An arginine stands among acidic residues on a helix of the target, the group-specific protein from Bacillus, with hydrophobic side chains and a loop nearby. This surface is the site for a ranked series of nanobody variants. All structures and binding effects described here are computed, and none comes from laboratory measurement.

Target sequence: MNTTQNMQKERIKEELIRFCKEGVYTDGFNAEFQEELIKNADKIADILISDECQVDMDNLKDEIEDAIRVYVLLR

Starting nanobody: QLQLVESGGGLVQAGGSLRLSCTASGSIYPTGWFRQGPGKEREFVAYIFRRSGSTYYADSVKGRFTISRDNAKNTLYLQMNSLKSEDTAVYYCAAGSRENLATPAVWGKGTRVTVSS

Folding the sequences together gives this model.
Amino acid sequence: MNTTQNMQKERIKEELIRFCKEGVYTDGFNAEFQEELIKNADKIADILISDECQVDMDNLKDEIEDAIRVYVLLR
Amino acid sequence: QLQLVESGGGLVQAGGSLRLSCTASGSIYPTGWFRQGPGKEREFVAYIFRRSGSTYYADSVKGRFTISRDNAKNTLYLQMNSLKSEDTAVYYCAAGSRENLATPAVWGKGTRVTVSS
């Protein structure tokens, strides 16, 4: 993983944690699920970081939402 | 009433190709493919991101399978190339809710793919 991807991954993890703590995702969302997402933020961010994925860093709410959905499907 | 309809399964020789389709109706959108082989748990195959169209694949299918969509038809495709016997499974389309991230995926009845040696 290159330096740009590593910086993006860390930003994605920070935003995911912030979104969880600020209650950005509300329907069907509870404290236990929020804790799970925060604990697995590294895995969720990895879904967005790939050679073929062009993450829209200006729309992280939507990008992270899709990554969370993939994470849920995988667990 | 929501419906997901998979089609395109069949019998194919190893090394061959098949194209699966999934059409959704209602207020959902089809977003991913899963499969369940004989005696196995259901496993993830491929996902396409709603907004960006970026794709994500299970390691076992990378380079061989391609997910794509036709937004006008609310249809998801899975192009399967270089098929192997271990790809034999019932393939399921999954659809997600736009609002509730914790809601379980809605599944179709599946389409059977059999890859012969």
């Amino acid at each position: 993983m290159n330096t740009t991807q590593n910086m993006q991954k860390e930003r994605i993890k920070e935003e995911l944690i912030r979104f969880c703590k600020e209650g950005v995702y509300t329907d069907g969302f509870n404290a236990e699920f929020q804790e799970e997402l925060i604990k697995n933020a590294d895995k969720i961010a990895d879904i967005l970081i790939s050679d073929e994925c062009q993450v829209d860093m200006d729309n992280l709410k939507d990008e992270i939402e899709d990554a969370i959905r993939v994470y849920v499907l995988l667990r | 009433q929501l419906q997901l309809v998979e089609s395109g399964g069949g019998l194919v020789q190893a090394g061959g190709s098949l194209r699966l389709s999934c059409t959704a109706s209602g207020s959902i959108y089809p977003t991913g493919w899963f499969r369940q082989g004989p005696g196995k748990e259901r496993e993830f195959v491929a996902y396409i991101f709603r907004r960006s169209g970026s794709t994500y694949y299970a390691d076992s299918v990378k380079g061989r399978f391609t997910i794509s969509r036709d937004n006008a038809k609310n249809t998801l495709y899975l192009q399967m190339n270089s098929l192997k016997s271990e790809d034999t499974a019932v393939y399921y389309c999954a659809a997600g809710s736009r609002e509730n991230l914790a809601t379980p995926a809605v599944w179709g009845k599946g389409t059977r793919v059999t890859v012969s040696s």

Numbering is sequential along each chain and follows no antibody scheme. In the starting model, the binder's Tyr47 and Leu101 lie against that arginine, the target's Arg69. Each candidate is compared with the parent, the best design so far, and its substitutions are carried forward only if it becomes the new parent.

## Candidate 1: position 49

The substitution p.Phe49Pro is predicted to destabilize the complex. The binder's Phe49 rests against the target's Ile47, Leu48 and Asp66, whereas the proline variant cannot be placed reliably. Proline lacks a backbone amide hydrogen and may distort the local strand.

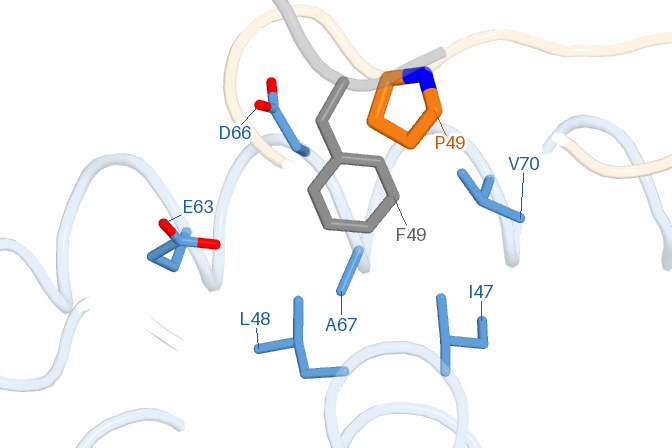
The p.Phe49Pro site, with the old side chain gray, the new one orange, and target residues including Ile47, Leu48 and Asp66 blue. Each close-up shows one of several predicted models, with close polar atoms joined by dashes; the text counts only contacts that most of the models share.

## Candidate 2: position 102

As a result of p.Ala102Lys, predicted affinity increases greatly. Both side chains touch the target's Phe33, which the longer lysine may cover better. Elsewhere, the binder's Phe44, Arg50 and Arg51 gain contacts with the target's Leu73, Asp62 and Glu63, respectively. This candidate becomes the parent.

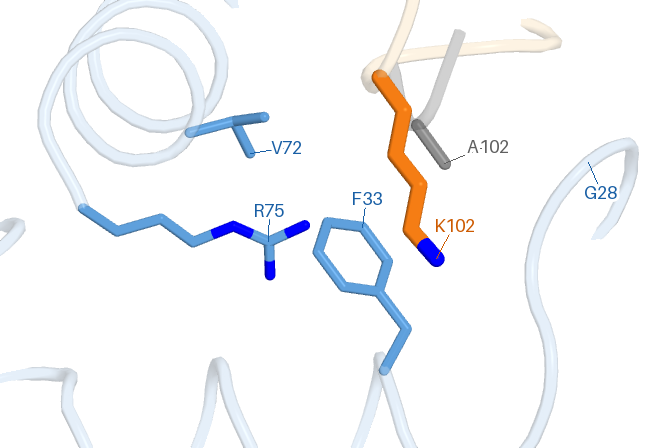
The p.Ala102Lys site with the target's Gly28, Phe33, Val72 and Arg75.

## Candidate 3: positions 49 and 51

The expected effect of p.Phe49Tyr + p.Arg51Lys on affinity is strongly detrimental. In the parent, Phe49 occupies a largely hydrophobic patch and Arg51 forms a salt bridge with the target's Asp62. The variant has no dependable binding geometry, and the two effects cannot be separated.

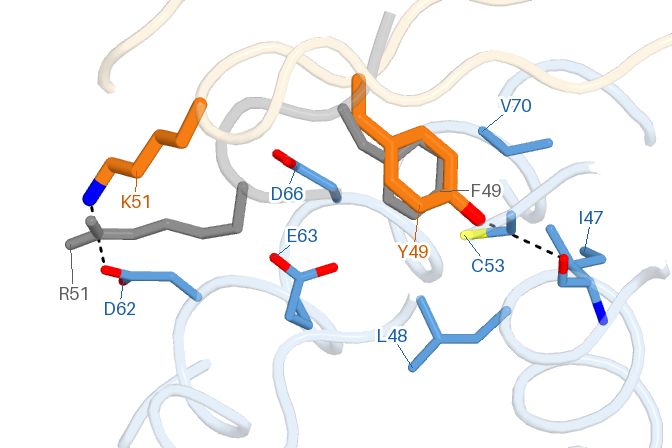
The p.Phe49Tyr + p.Arg51Lys sites with the target's Leu48, Asp62, Glu63 and Val70.

## Candidate 4: position 50

Under p.Arg50Lys, modelled affinity holds steady, and the parent is retained. The binder's Arg50 forms salt bridges with the target's Asp62, Glu65 and Asp66, while lysine keeps only a hydrogen bond from its backbone to Asp66. Positive charge near this acidic cluster may suffice without those exact pairings.

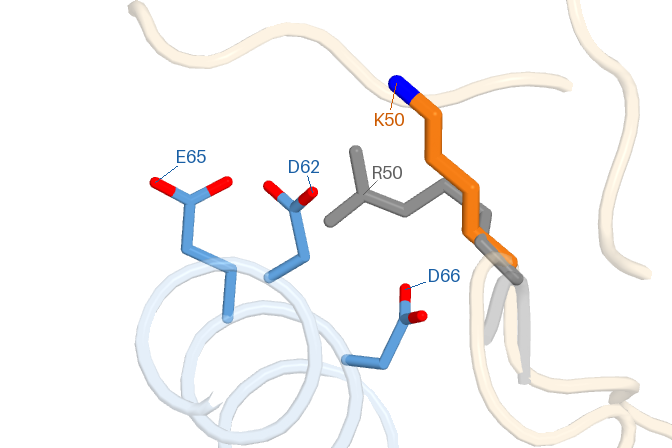
The p.Arg50Lys site with the target's Asp62, Glu65 and Asp66.

## Candidate 5: position 96

The substitution p.Gly96Val greatly destabilizes the modelled complex. Glycine only grazes the target's Arg69, whereas valine meets the target's Leu73, and the binder's Tyr47 loses its hydrogen bond to the target's Asp66. Branching close to the backbone may shift the binder unfavorably.

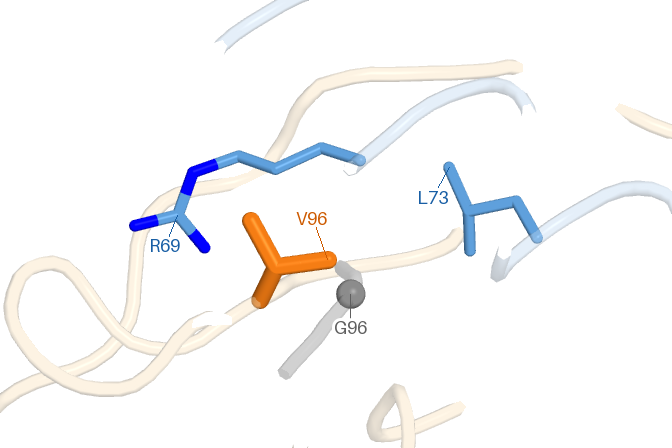
The p.Gly96Val site with the target's Arg69 and Leu73, the old binder superimposed on the new pose.

## Candidate 6: positions 50 and 97

As a result of p.Arg50Asp + p.Ser97Glu, computed affinity decreases sharply. The parent's Arg50 pairs with the acidic cluster, and its Ser97 backbone bonds to the target's Arg69. No reliable complex emerges for the variant. Charge repulsion is plausible, although neither substitution is tested alone.

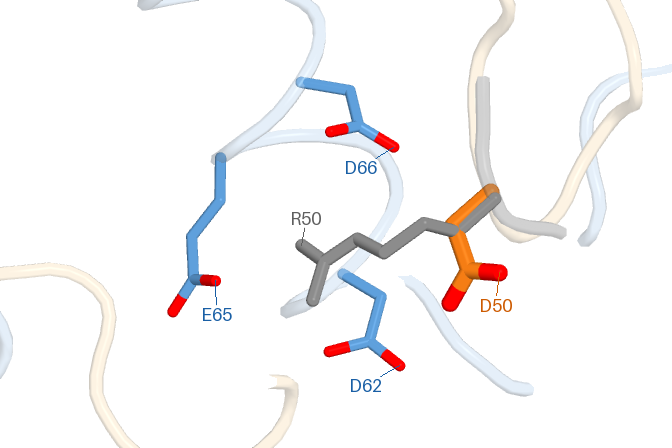
The p.Arg50Asp site with the target's Asp62, Glu65 and Asp66, the variant superimposed on the parent's pose.

## Candidate 7: positions 47 and 54

The predicted effect of p.Tyr47Asn + p.Ser54Phe on affinity is severely detrimental. The binder's Tyr47 spans the target's Asp66, Arg69, Val70 and Leu73, but asparagine reaches only Val70. Phenylalanine keeps serine's contact with the target's Cys53 and adds neighboring Glu52. Losing the tyrosine ring could explain the result, but either substitution may contribute.

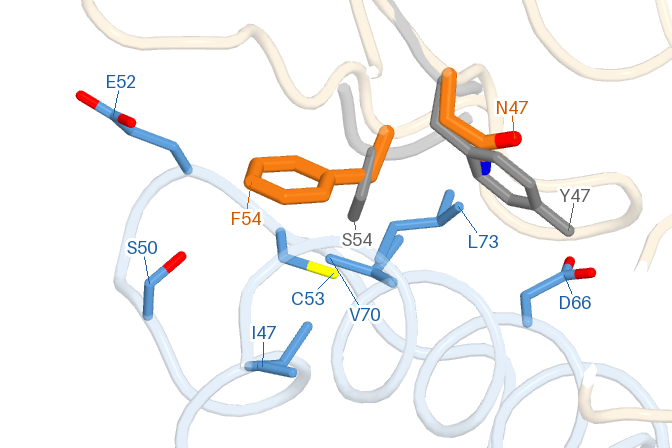
The p.Tyr47Asn + p.Ser54Phe sites with the target's Glu52, Cys53, Asp66, Val70 and Leu73.

## Candidate 8: position 96

Under p.Gly96Tyr, predicted affinity goes up. Tyrosine lies against the target's Arg69, which glycine scarcely reaches, and the binder's Phe49 gains contact with the target's Glu63. Aromatic rings pair well with arginine's flat, charged group, a possible source of the gain. This candidate becomes the parent.

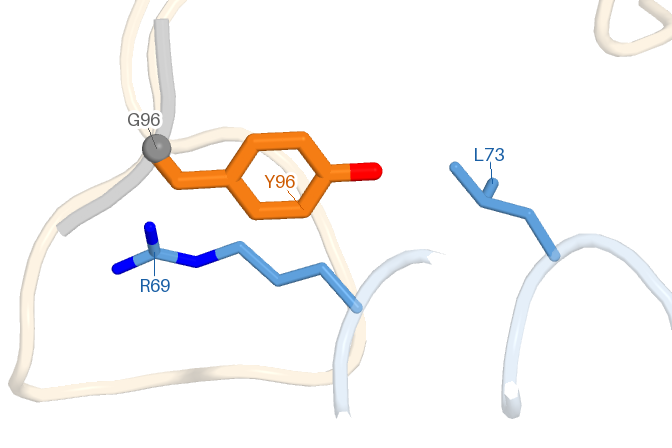
The p.Gly96Tyr site with the target's Arg69 and Leu73.

## Candidate 9: position 49

On its own, p.Phe49Tyr is expected to destabilize the complex. The ring keeps the target's Leu48, Asp66, Ala67 and Val70 but loses Glu63, and the binder's Ser97 loses its backbone bond to the target's Arg69. The added hydroxyl may be hard to accommodate here.

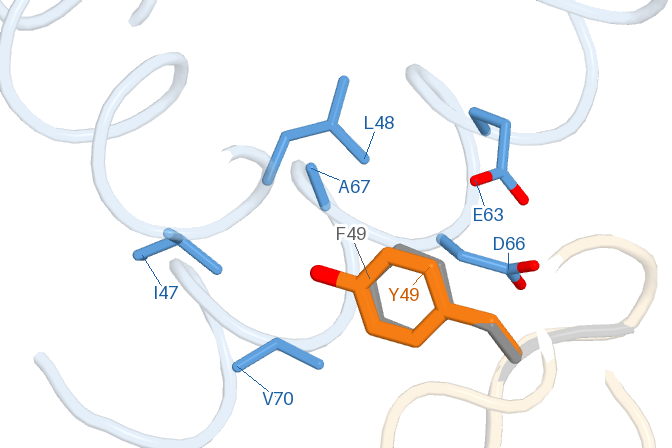
The p.Phe49Tyr site with the target's Leu48, Glu63, Asp66, Ala67 and Val70.

## Candidate 10: position 49

As a result of p.Phe49Leu, modelled affinity increases. Of the ring's target contacts, leucine retains only Asp66, and the binder's Ser52 and Ser54 also lose contacts. However, its Arg50 and Arg51 gain hydrogen bonds to the target's Asp62 backbone and Asn59, respectively. A smaller side chain may let these arginines settle better. This candidate becomes the parent.

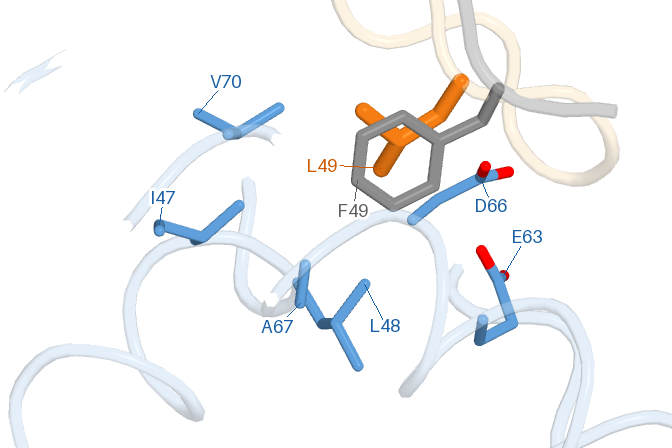
The p.Phe49Leu site with the target's Leu48, Glu63, Asp66 and Val70.

## Candidate 11: position 99

No appreciable effect on affinity is expected from p.Glu99Val, so the parent stands. Glutamate bonds through its backbone to the target's Thr26, and valine does so to the adjacent Asp27. Reliance on the main chain probably explains this tolerance.

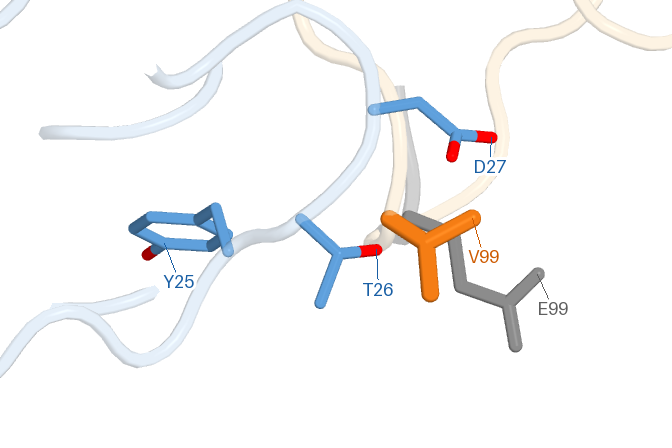
The p.Glu99Val site with the target's Tyr25, Thr26 and Asp27.

## Candidate 12: position 96

Under p.Tyr96Gln, computed affinity goes down steeply. Glutamine still touches the target's Arg69 and even adds a hydrogen bond to it. That bond apparently cannot replace a broad aromatic face.

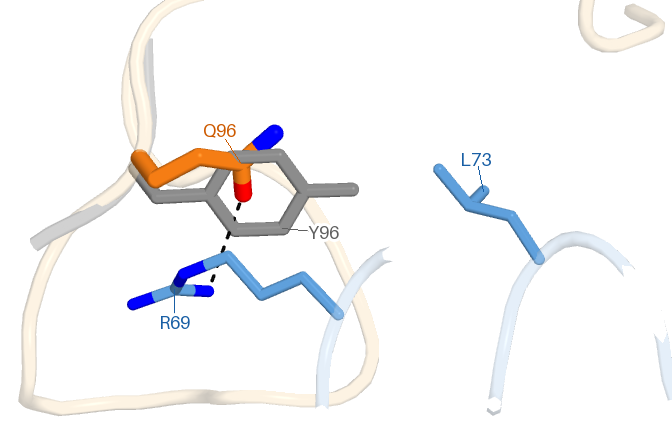
The p.Tyr96Gln site with the target's Arg69 and Leu73.

## Candidate 13: position 99

The substitution p.Glu99Asp leaves the predicted stability of the complex essentially unchanged, and the parent is kept. Like glutamate, aspartate uses its backbone to bond to the target's Thr26, again suggesting that the side chain matters little.

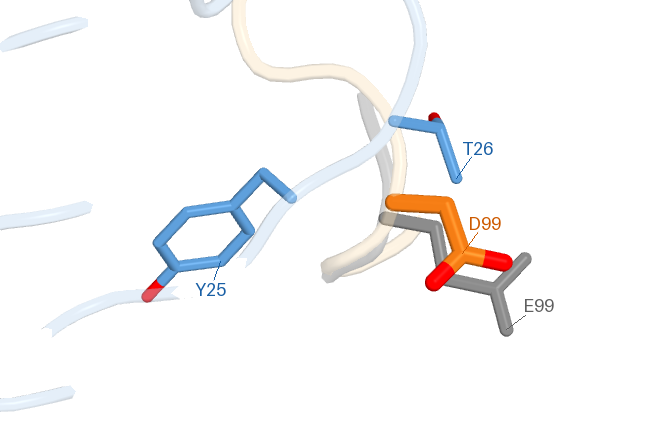
The p.Glu99Asp site with the target's Tyr25 and Thr26.

## Candidate 14: positions 54 and 102

As a result of p.Ser54Gly + p.Lys102Val, expected affinity increases. Binder position 54 only brushes the target's Cys53 before and after. Valine keeps the target's Phe33 contact, trades lysine's hydrogen bond to the target's Gly28 for a backbone bond to Asp27, and removes a positive charge near the target's Arg75. The binder's Leu101 gains contact with the target's Phe19, although the binder's Arg98 loses a salt bridge. Reduced repulsion and better loop seating may help, but neither substitution can be credited alone. Both pass into the new parent.

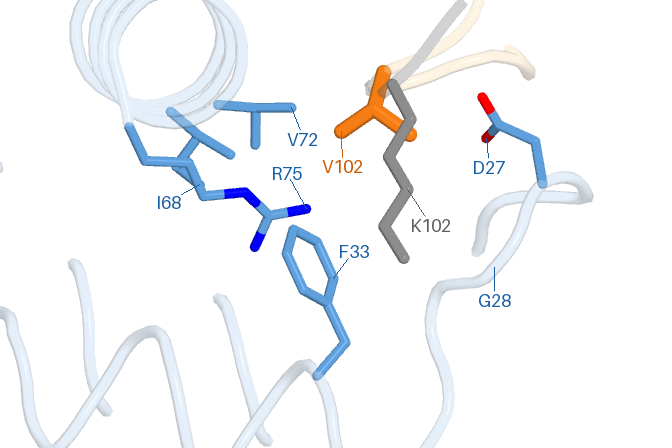
The p.Lys102Val site with the target's Asp27, Gly28, Phe33 and Arg75.

## Candidate 15: position 101

The modelled effect of p.Leu101Ser on affinity is detrimental. Leucine nestles among the target's Phe19, Tyr25, Phe29, Glu65 and Ile68. Serine keeps only a backbone bond to the target's Arg69, presumably leaving this mostly hydrophobic pocket unfilled.

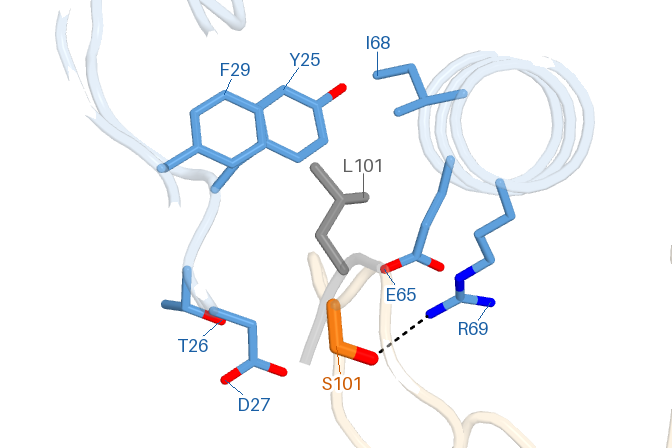
The p.Leu101Ser site with the target's Tyr25, Phe29, Glu65, Ile68 and Arg69.

## Candidate 16: position 51

Under p.Arg51Glu, predicted affinity goes down. Arginine forms salt bridges with the target's Asp56 and Asp62 and a hydrogen bond with its Asn59. Glutamate loses these and puts negative charge beside both aspartates, probably turning attraction into repulsion.

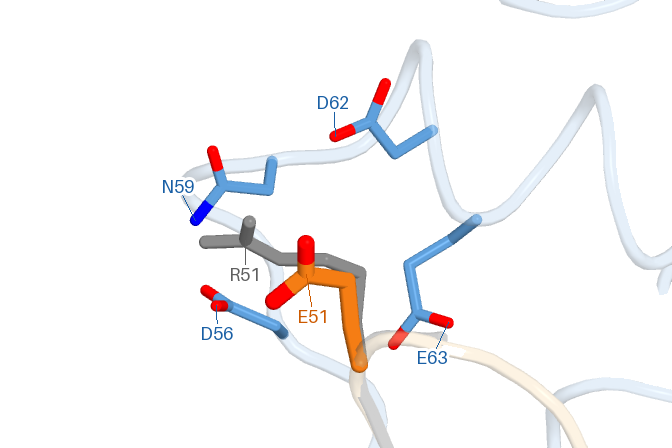
The p.Arg51Glu site with the target's Asp56, Asn59, Asp62 and Glu63.

## Candidate 17: position 96

The substitution p.Tyr96Met greatly destabilizes the computed complex. Both residues contact the target's Arg69, so that contact alone does not explain the loss. A flexible chain may support the binder's loop less well than a ring, since its Asn100 loses a hydrogen bond to the target's Thr26 and its Leu101 loses contact with the target's Phe19.

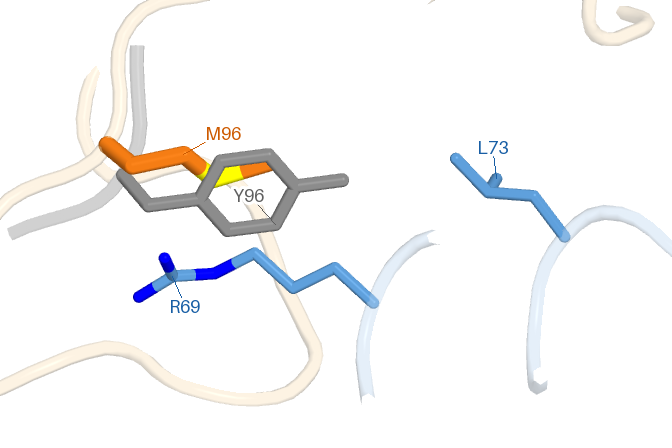
The p.Tyr96Met site with the target's Arg69 and Leu73.

## What the predictions favor

The best design is candidate 14, which differs from the start by p.Phe49Leu + p.Ser54Gly + p.Gly96Tyr + p.Ala102Val. It is predicted to bind far better than the start, through a confidently modelled interface.

Final sequence: QLQLVESGGGLVQAGGSLRLSCTASGSIYPTGWFRQGPGKEREFVAYILRRSGGTYYADSVKGRFTISRDNAKNTLYLQMNSLKSEDTAVYYCAAYSRENLVTPAVWGKGTRVTVSS

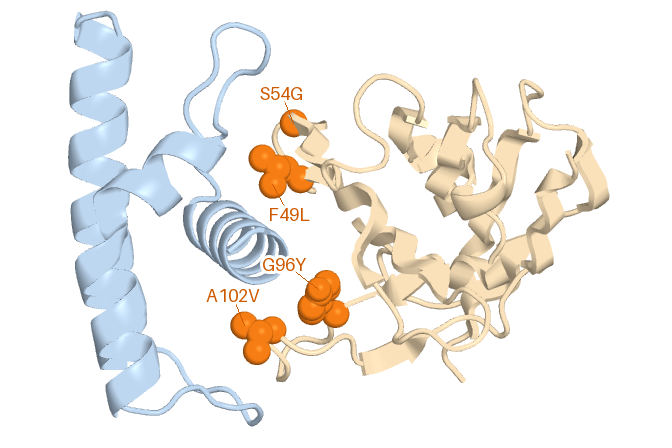
The final complex, with the target pale blue, the binder pale orange, and side chains that differ from the start as orange spheres.

Along the target's helix, the predictions favor aromatic binder residues: Tyr96 against the target's Arg69, and Tyr47 spanning its Asp66 to Leu73. The binder's Phe34, Phe44 and Tyr56 cover adjacent hydrophobic surface but are never varied. Facing the acidic cluster, positive charge is favored, with arginine or lysine at binder position 50 and arginine at 51. Leucine is preferred at 49 and in the pocket at 101. At 102, lysine outranks alanine against the target's Phe33, and valine does better still when paired with glycine at 54. Position 99 tolerates glutamate, aspartate or valine.

The predictions disfavor proline or tyrosine at binder position 49, valine, glutamine or methionine at 96, serine at 101, and negative charge facing the target's acidic cluster.